# Shaping a nanobody against a DUF4440 domain protein

A tryptophan on a strand of the target, a DUF4440 domain-containing protein from the Chryseobacterium group, is the landmark of this site. Side chains from the framework and all three CDRs of the starting nanobody gather around it, while CDR3 also reaches into a neighboring hydrophobic pocket.

Target sequence: MGSIKLLDAYLQDNDEKIVDILQPDVSFGHSNGWIQSFEDFKKDFSSKKVTYREIQQTELSEIKKYKNTVSIRRKIKVSGTYKNQDFEMKLALLEIWIRKNAVWKLWSRQSVEIKP

Starting nanobody: EVQLVESGGGLVQPGRSLTLSCAASGFTVSDYYMGWYRQAPGKQRELVALISSASIYYADSVKGRFTISRDNAKNSIYLQMNSLRPEDTALYYCAKFEVFPFLPLRDEYNYWGQGTQVTVSS

Predicted structure:
């Protein structure tokens, strides 16, 4: 999936083109149960509060396709800075991608931090 | 310097209402994601409601019964709790969140109040 590489690359570069590979009704699930909307995401991303140094896919655990829908389970390692402090996270992700008009866009993402 | 002070808890009968308040100092509530968590005895803390500049979120268990609001003049947020049930019994916390795009929330970046107890019992 070339779009997964674009997603991670746009995050790493703080590239506003990231909105072009998101559905207008995309949602992001958090560990506390909050479902973050596309509008909230756009404001957060534009704030530039986080600088991502590296996003590395460490595992591609599962890909399931049904018609124009793909479900992906993968693990990533993320490093960067927030308010001048370094951070590192390992994440397990579930991502749902849909194809519309020959374009694959992210429709839903659930993230869970893998702690040591 | 950042402080969150919850108030408005108490003992009430099922079906009644309570309003919780959270007074903030050291920051402006409208600039951040703010929310209410609750923790019942022996249970994990759970998000109840969250308010941002763009949207409001409610947990499924409280939709239609609870309303979160913000008063910028008082630098405060509120939780109006209607049609209370015994399962709403919990310690309710006000929280200030930091949100990272595409990353899960990290509790160590949040600020928490001390909580206010809500008990729903006959």
């Amino acid at each position: 999936m070339g779009s997964i590489k674009l997603l991670d690359a746009y995050l790493q570069d703080n590239d506003e083109k990231i909105v072009d590979i998101l559905q207008p009704d995309v949602s992001f699930g958090h560990s506390n149960g909050w479902i973050q909307s596309f509008e909230d995401f756009k404001k957060d991303f534009s704030s530039k509060k986080v600088t991502y140094r590296e996003i590395q896919q460490t595992e591609l655990s599962e890909i399931k396709k049904y018609k124009n829908t793909v479900s992906i389970r993968r693990k990533i390692k993320v490093s960067g800075t927030y308010k001048n402090q370094d951070f590192e996270m390992k994440l397990a992700l579930l991502e749902i991608w849909i194809r519309k008009n020959a374009v694959w866009k992210l429709w839903s993402r659930q993230s869970v931090e893998i702690k040591p | 310097e950042v402080q969150l002070v919850e108030s408005g808890g108490g003992l009430v009968q099922p079906g009644r209402s309570l309003t919780l308040s959270c007074a903030a100092s050291g920051f402006t509530v409208s600039d951040y994601y703010m929310g209410w968590y609750r923790q019942a005895p022996g249970k994990q803390r759970e998000l109840v409601a969250l308010i941002s500049s763009a949207s409001i979120y409610y947990a499924d268990s409280v939709k239609g019964r609870f309303t979160i609001s913000r008063d910028n003049a008082k630098n405060s947020i509120y939780l109006q709790m209607n049609s209370l049930r015994p399962e709403d019994t919990a310690l309710y916390y006000c929280a200030k969140f930091e949100v990272f795009p595409f990353l899960p929330l990290r509790d160590e970046y949040n600020y928490w109040g001390q909580g206010t107890q809500v008990t729903v019992s006959s």

Numbering runs sequentially along each chain and follows no antibody scheme. All structures and effects here come from computational prediction of the interface, not from measurement.

## 1. Positions 54 and 100

The first variant changes alanine 54 to glutamine in CDR2 and phenylalanine 100 to tyrosine in CDR3. Ala54 grazes the target's Glu39 and Asp40, while Phe100 rests against its Val50, Tyr82 and Met89.

Carrying both substitutions, the binder is predicted to bind like the starting nanobody, which remains the working design. Gln54 lies closer against both acidic residues, with a backbone hydrogen bond to Asp40, and Tyr100 keeps the same neighbors. Binder Arg106 loses a hydrogen bond to target Glu88, so small gains and losses may cancel.

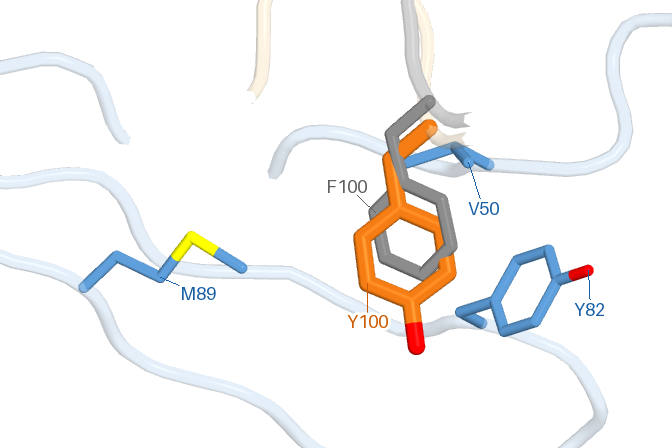
Phenylalanine 100 (old side chain, gray) to tyrosine (new, orange), with target Val50, Tyr82 and Met89 in blue. The close-ups each come from a single predicted structure, whose polar contacts are dashed; only those that persist from model to model count as bonds in the text.

## 2. Position 55

Serine 55 to threonine alters a CDR2 residue that hydrogen-bonds to target Asp40.

In the model, this variant engages the target about as strongly as the working design, and it is set aside. Threonine makes the same bond, and its extra methyl group seems to add little.

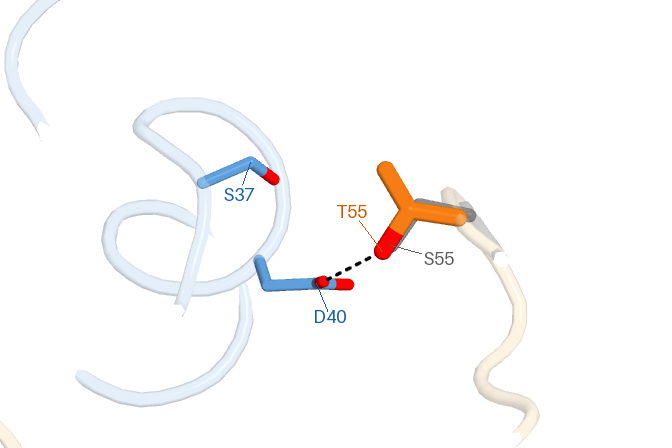
Serine 55 to threonine, beside target Ser37 and Asp40.

## 3. Positions 105 and 106

CDR3 takes two substitutions, leucine 105 to lysine and arginine 106 to serine. Leu105 lies against target Trp34. Arg106 touches target Met89, forms a salt bridge with Glu113 and hydrogen-bonds to the backbone of Glu88.

With these introduced, predicted affinity falls sharply, and the pair is discarded. Neither new residue can be placed reliably. A charge beside the tryptophan could be costly, as could losing the arginine's contacts, but the effects cannot be separated.

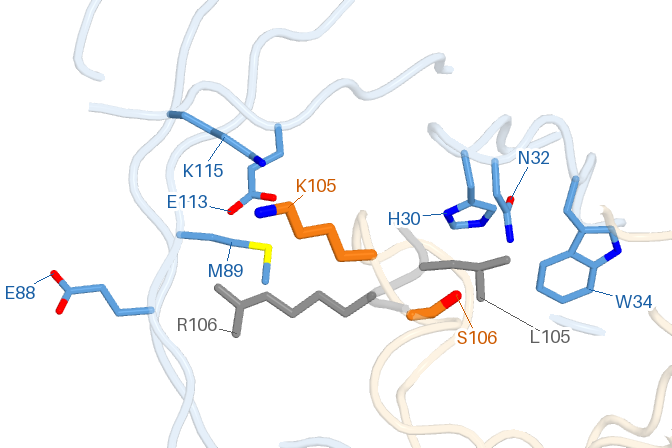
Leucine 105 to lysine and arginine 106 to serine, near target Trp34, Glu88, Met89 and Glu113.

## 4. Positions 54 and 106

This variant combines alanine 54 to valine, at the edge of target Glu39 and Asp40, with arginine 106 to leucine, replacing the partner of target Glu88, Met89 and Glu113.

Modeling suggests that the binder retains its affinity, and the working design stands. Val54 meets Glu39 and Asp40 more fully. Leu106 touches Met89 and Glu113 but has neither of the arginine's polar bonds. These therefore look dispensable, unless the valine is compensating.

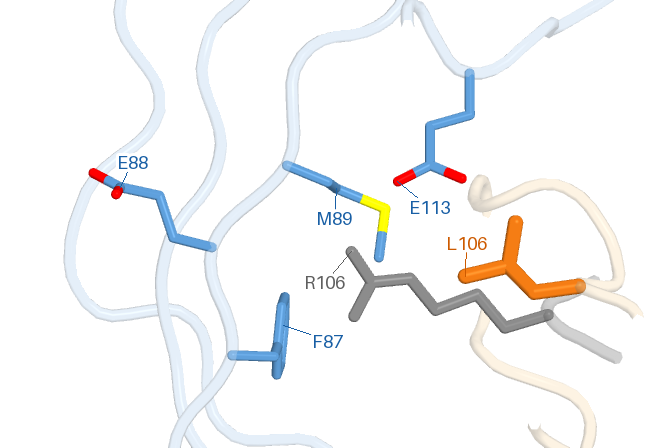
Arginine 106 to leucine, with target Phe87, Glu88, Met89 and Glu113.

## 5. Position 57

Tyrosine 57 to leucine replaces a CDR2 residue that covers target Gly33 and Trp34 and hydrogen-bonds to the glycine's backbone.

Should the binder carry this substitution, its affinity is expected to fall, so the tyrosine stays. The model gives leucine no dependable position. One plausible reading is that a branched side chain covers this stretch of backbone less well than a flat ring.

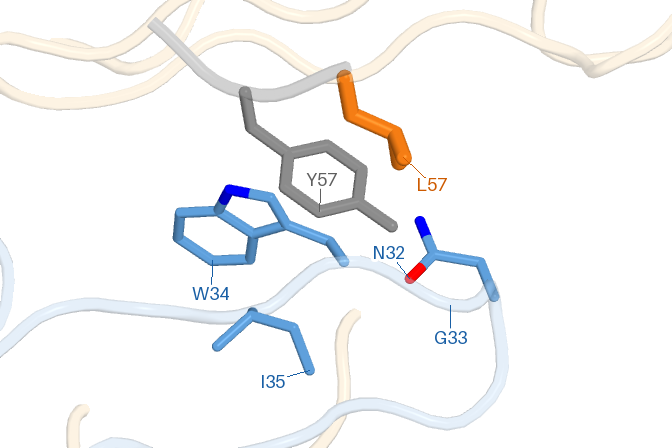
Tyrosine 57 to leucine, beside target Asn32, Gly33, Trp34 and Ile35.

## 6. Position 55

Serine 55 to proline puts a rigid ring in place of a hydrogen-bond partner of target Asp40.

Carrying proline, the binder is predicted to bind like the working design, which is retained. Pro55 makes no lasting target contact, but binder Ser53 gains hydrogen bonds to Asp40, and the backbone of binder Ala54 gains one to target Ser37. The neighbors may make up for the missing serine.

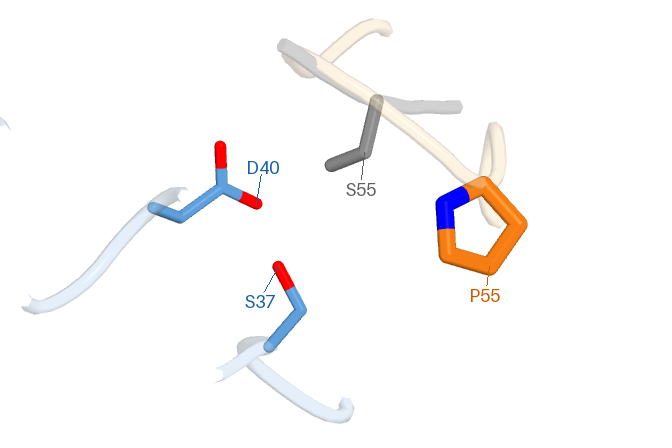
Serine 55 to proline, near target Ser37 and Asp40.

## 7. Positions 57 and 102

Tyrosine 57 to phenylalanine comes with phenylalanine 102 to methionine. Tyr57 sits over target Gly33 and Trp34. Phe102, in CDR3, occupies the target pocket lined by Leu7, Leu11, Ile18, Leu22, Phe28, Phe41 and Arg109.

This variant is computed to engage the target more strongly, and it becomes the working design. Phe57 gives up the hydrogen bond to Gly33 but keeps the ring's contacts and adds target Ile35. Met102 no longer reaches Ile18 or Leu22, yet preserves a backbone hydrogen bond to Arg109. The gain could reflect broader packing at 57, an easier fit for flexible methionine, or both.

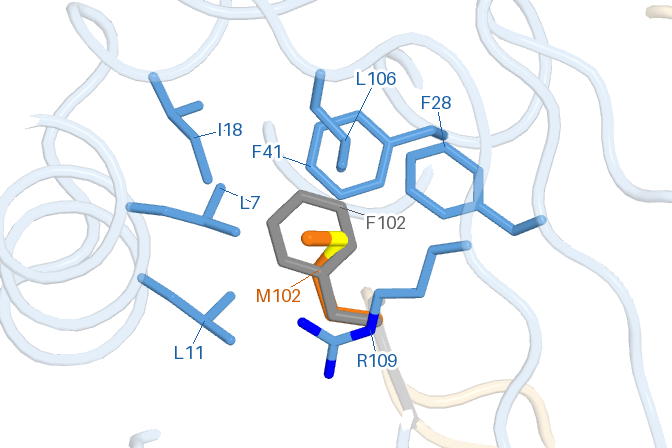
Phenylalanine 102 to methionine, among target Leu7, Leu11, Ile18, Phe28, Phe41 and Arg109.

## 8. Position 100

Phenylalanine 100 to leucine replaces a ring that now touches target Val50, Tyr82, Phe87 and Met89.

With leucine introduced, predicted affinity rises markedly, and the substitution is carried forward. Leu100 keeps Val50 and Tyr82. Elsewhere, binder Val99 gains a backbone hydrogen bond to target Lys49 and binder Pro104 reaches Met89, although binder Leu105 loses a backbone bond to target His30. The smaller side chain probably lets the whole loop settle better, even though it touches less itself.

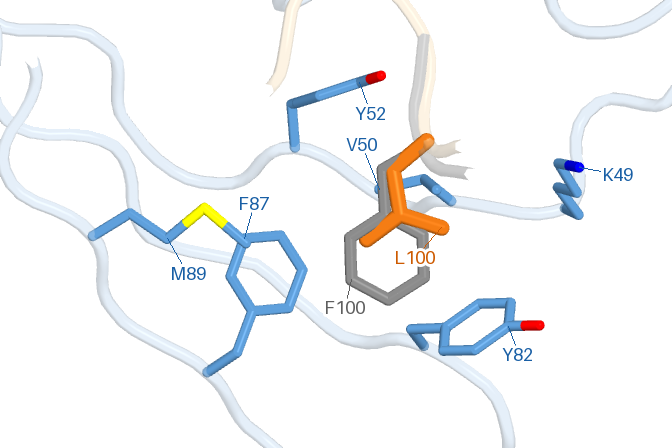
Phenylalanine 100 to leucine, with target Lys49, Val50, Tyr82, Phe87 and Met89.

## 9. Position 33

Tyrosine 33 to histidine alters CDR1, where the tyrosine lies against target Trp34, Asp40 and Asp44 and hydrogen-bonds to Asp44.

Modeling suggests that the binder loses much of its affinity, so the variant is dropped. Histidine keeps the same partners, and its own contacts do not explain so large a change. Binder Val99 does lose its bond to target Lys49, and the smaller, more polar ring may fill the space less well.

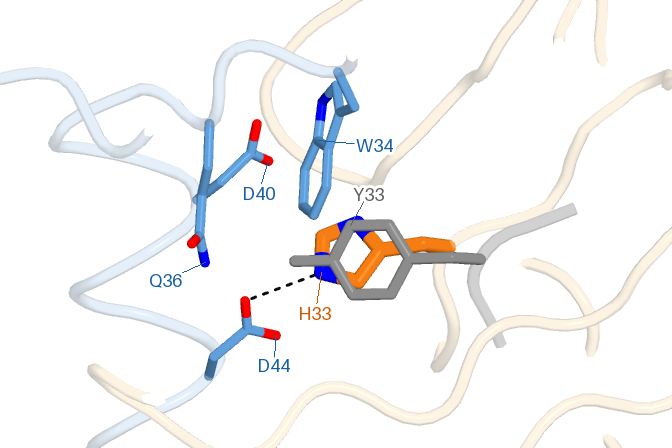
Tyrosine 33 to histidine, beside target Trp34, Gln36, Asp40 and Asp44.

## 10. Position 55

Serine 55 to threonine returns in the updated working design, where the serine still bonds to target Asp40.

Should the binder carry threonine, its affinity is expected to hold steady, and serine is kept. Thr55 preserves the bond and also presses against Asp40, apparently to little effect.

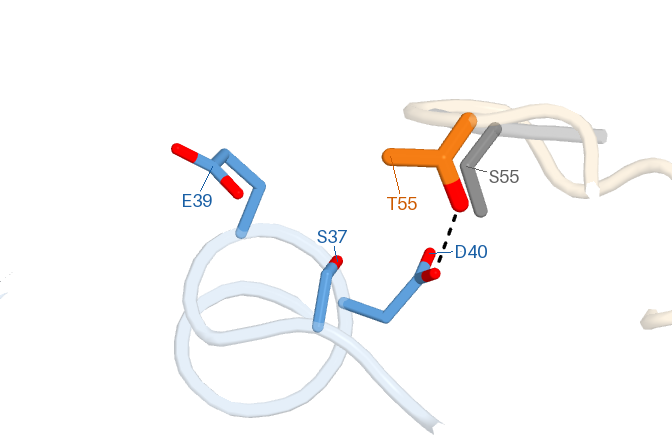
Serine 55 to threonine, with target Ser37, Glu39 and Asp40.

## 11. Position 50

Leucine 50 to valine shortens a CDR2 side chain that touches target Trp34.

Carrying valine, the binder is predicted to bind better, and this becomes the working design. The valine still meets Trp34, now joined by binder Phe97. Binder Tyr33 gains a hydrogen bond to target Gln36, and binder Ala54 settles against target Asp40. Binder Leu47 and Val99 lose contact with target Asn32 and Asp44, respectively. Less bulk may allow a better arrangement around the tryptophan.

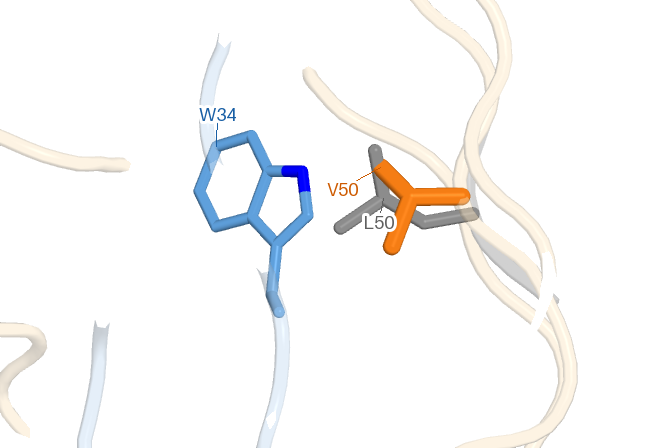
Leucine 50 to valine, next to target Trp34.

## 12. Positions 100 and 102

Leucine 100 to valine is paired with methionine 102 to phenylalanine. Leu100 currently touches target Val50, Tyr82 and Phe87, while Met102 meets target Leu11, Leu22, Phe28, Phe41 and Arg109.

In the model, this variant engages the target far less strongly, and it is rejected. Val100 keeps the same neighbors, and Phe102 trades Leu22 for target Leu7 and Ile18. Binder Glu98 loses its salt bridge to target Lys49, though it also escapes the like charge of Asp44. A beta-branched valine or a rigid ring could shift the loop, but neither is tested alone.

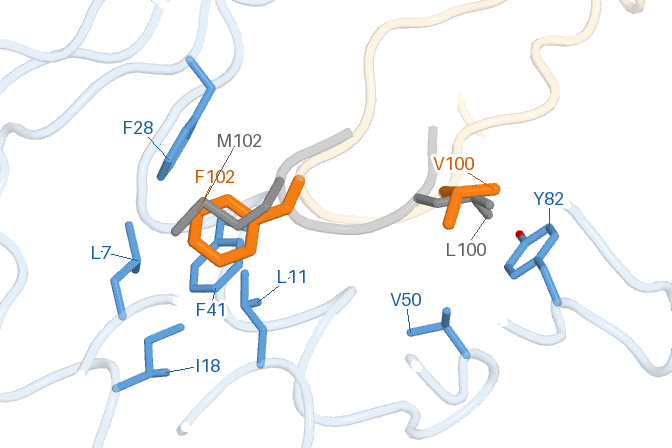
Leucine 100 to valine and methionine 102 to phenylalanine, among target Leu7, Leu11, Phe28, Phe41, Val50 and Tyr82.

## 13. Position 55

Serine 55 to threonine, again at the hydrogen bond to target Asp40, is now made with valine at binder position 50.

With threonine introduced, computed affinity holds steady, and the working design is unchanged. Thr55 keeps the bond and adds packing against Asp40, while binder Ala54 loses touch with target Glu39 and Asp40. This looks like an even exchange.

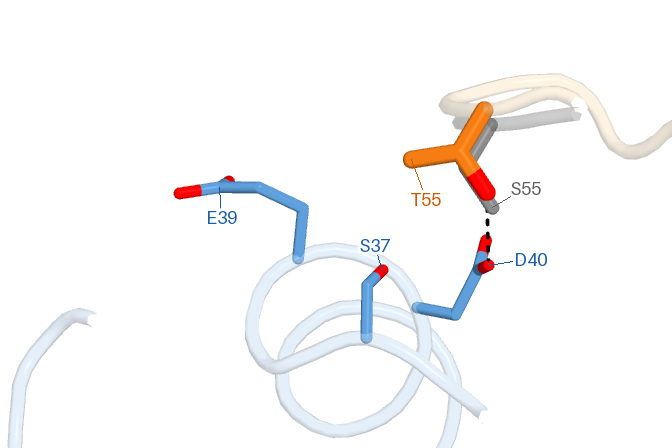
Serine 55 to threonine, near target Ser37, Glu39 and Asp40.

## 14. Positions 101 and 104

The substitutions are proline 101 to tyrosine and proline 104 to glutamine, both in CDR3. Pro101 nestles against target Phe41, Asp44 and Phe45, with a backbone hydrogen bond to Tyr52. Pro104 lies across target Met89, Leu91, Ser111, Val112 and Glu113.

Modeling suggests a large loss of affinity, so both prolines stay. Tyr101 only brushes target Val50 and Tyr52. Gln104 retains Leu91 and hydrogen-bonds to target His30 and the backbones of Ser31 and Ser111. These polar bonds apparently cannot replace the packing and rigidity of the prolines, though each position's share is unknown.

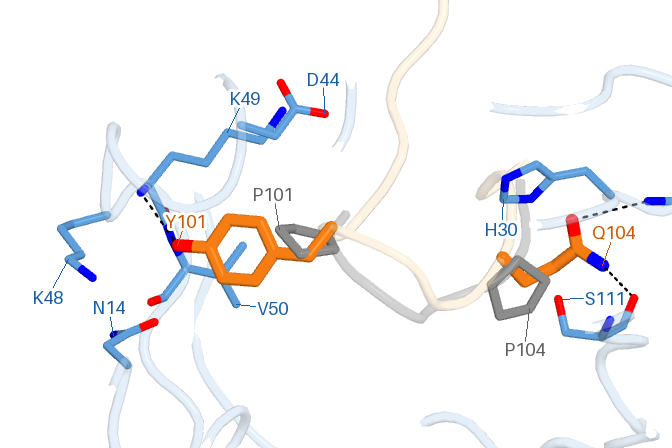
Proline 101 to tyrosine and proline 104 to glutamine, with target His30, Ser31, Asp44, Val50 and Ser111.

## 15. Position 101

Proline 101 to valine changes only the residue that meets target Phe41, Asp44, Phe45 and Tyr52.

Should the binder carry valine here, its affinity is expected to fall steeply, and the variant is not kept. Val101 preserves the packing partners and adds target Val50, but its backbone bonds to target Gln36 instead of Tyr52. Binder Tyr33 loses its own bond to Gln36, and binder Glu98 exchanges packing against target Lys49 for a salt bridge with Lys83. Since hydrophobic contact survives, proline probably matters for the shape it gives the loop.

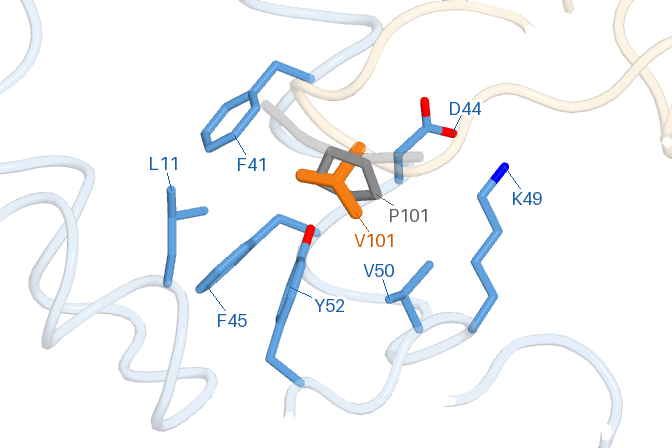
Proline 101 to valine, beside target Phe41, Asp44, Phe45, Val50 and Tyr52.

## 16. Position 100

Leucine 100 to alanine trims the side chain facing target Val50, Tyr82 and Phe87.

Carrying alanine, the binder is predicted to bind worse than the working design, so leucine remains. Ala100 keeps Val50 and Tyr82 but misses Phe87, and binder Val99 loses its backbone bond to target Lys49. Alanine seems too small for a place where aromatic rings seem too bulky.

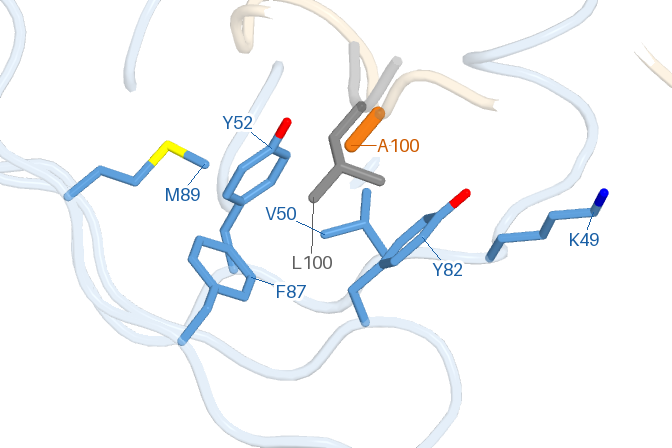
Leucine 100 to alanine, with target Lys49, Val50, Tyr82 and Phe87.

## What this target wants from a binder

The best design is variant 11, predicted to bind far better than the start, with a confidently modeled interface. It carries leucine 50 to valine, tyrosine 57 to phenylalanine, phenylalanine 100 to leucine and phenylalanine 102 to methionine.

Final nanobody: EVQLVESGGGLVQPGRSLTLSCAASGFTVSDYYMGWYRQAPGKQRELVAVISSASIFYADSVKGRFTISRDNAKNSIYLQMNSLRPEDTALYYCAKFEVLPMLPLRDEYNYWGQGTQVTVSS

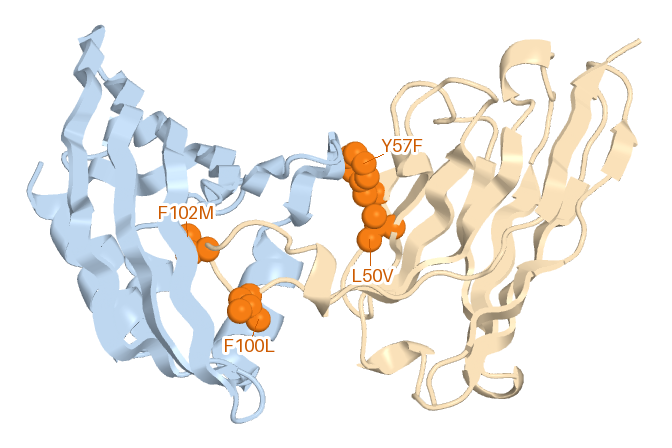
The final complex, with the target in pale blue, the binder in pale orange and side chains that differ from the start as orange spheres.

Around target Trp34, the predictions favor a largely hydrophobic collar on the binder: tyrosine at 33, a compact valine at 50, an aromatic ring at 57 and probably leucine at 105. In CDR3 they favor a medium-sized leucine at 100 and proline at 101. Methionine in the pocket at 102 and proline at 104 belong to the preferred arrangement too, although, like phenylalanine at 57, they are judged only through paired substitutions.

Binder positions 54, 55 and 106 appear more tolerant, and added contact at the target's acidic Glu39 and Asp40 brings no clear predicted gain by itself. The predictions argue against histidine at 33, leucine at 57, alanine or an aromatic ring at 100, replacing Pro101, and the pairs Val100 with Phe102 and Lys105 with Ser106. Overall, they favor side chains sized to let their neighbors fit, on a CDR3 that keeps its shape.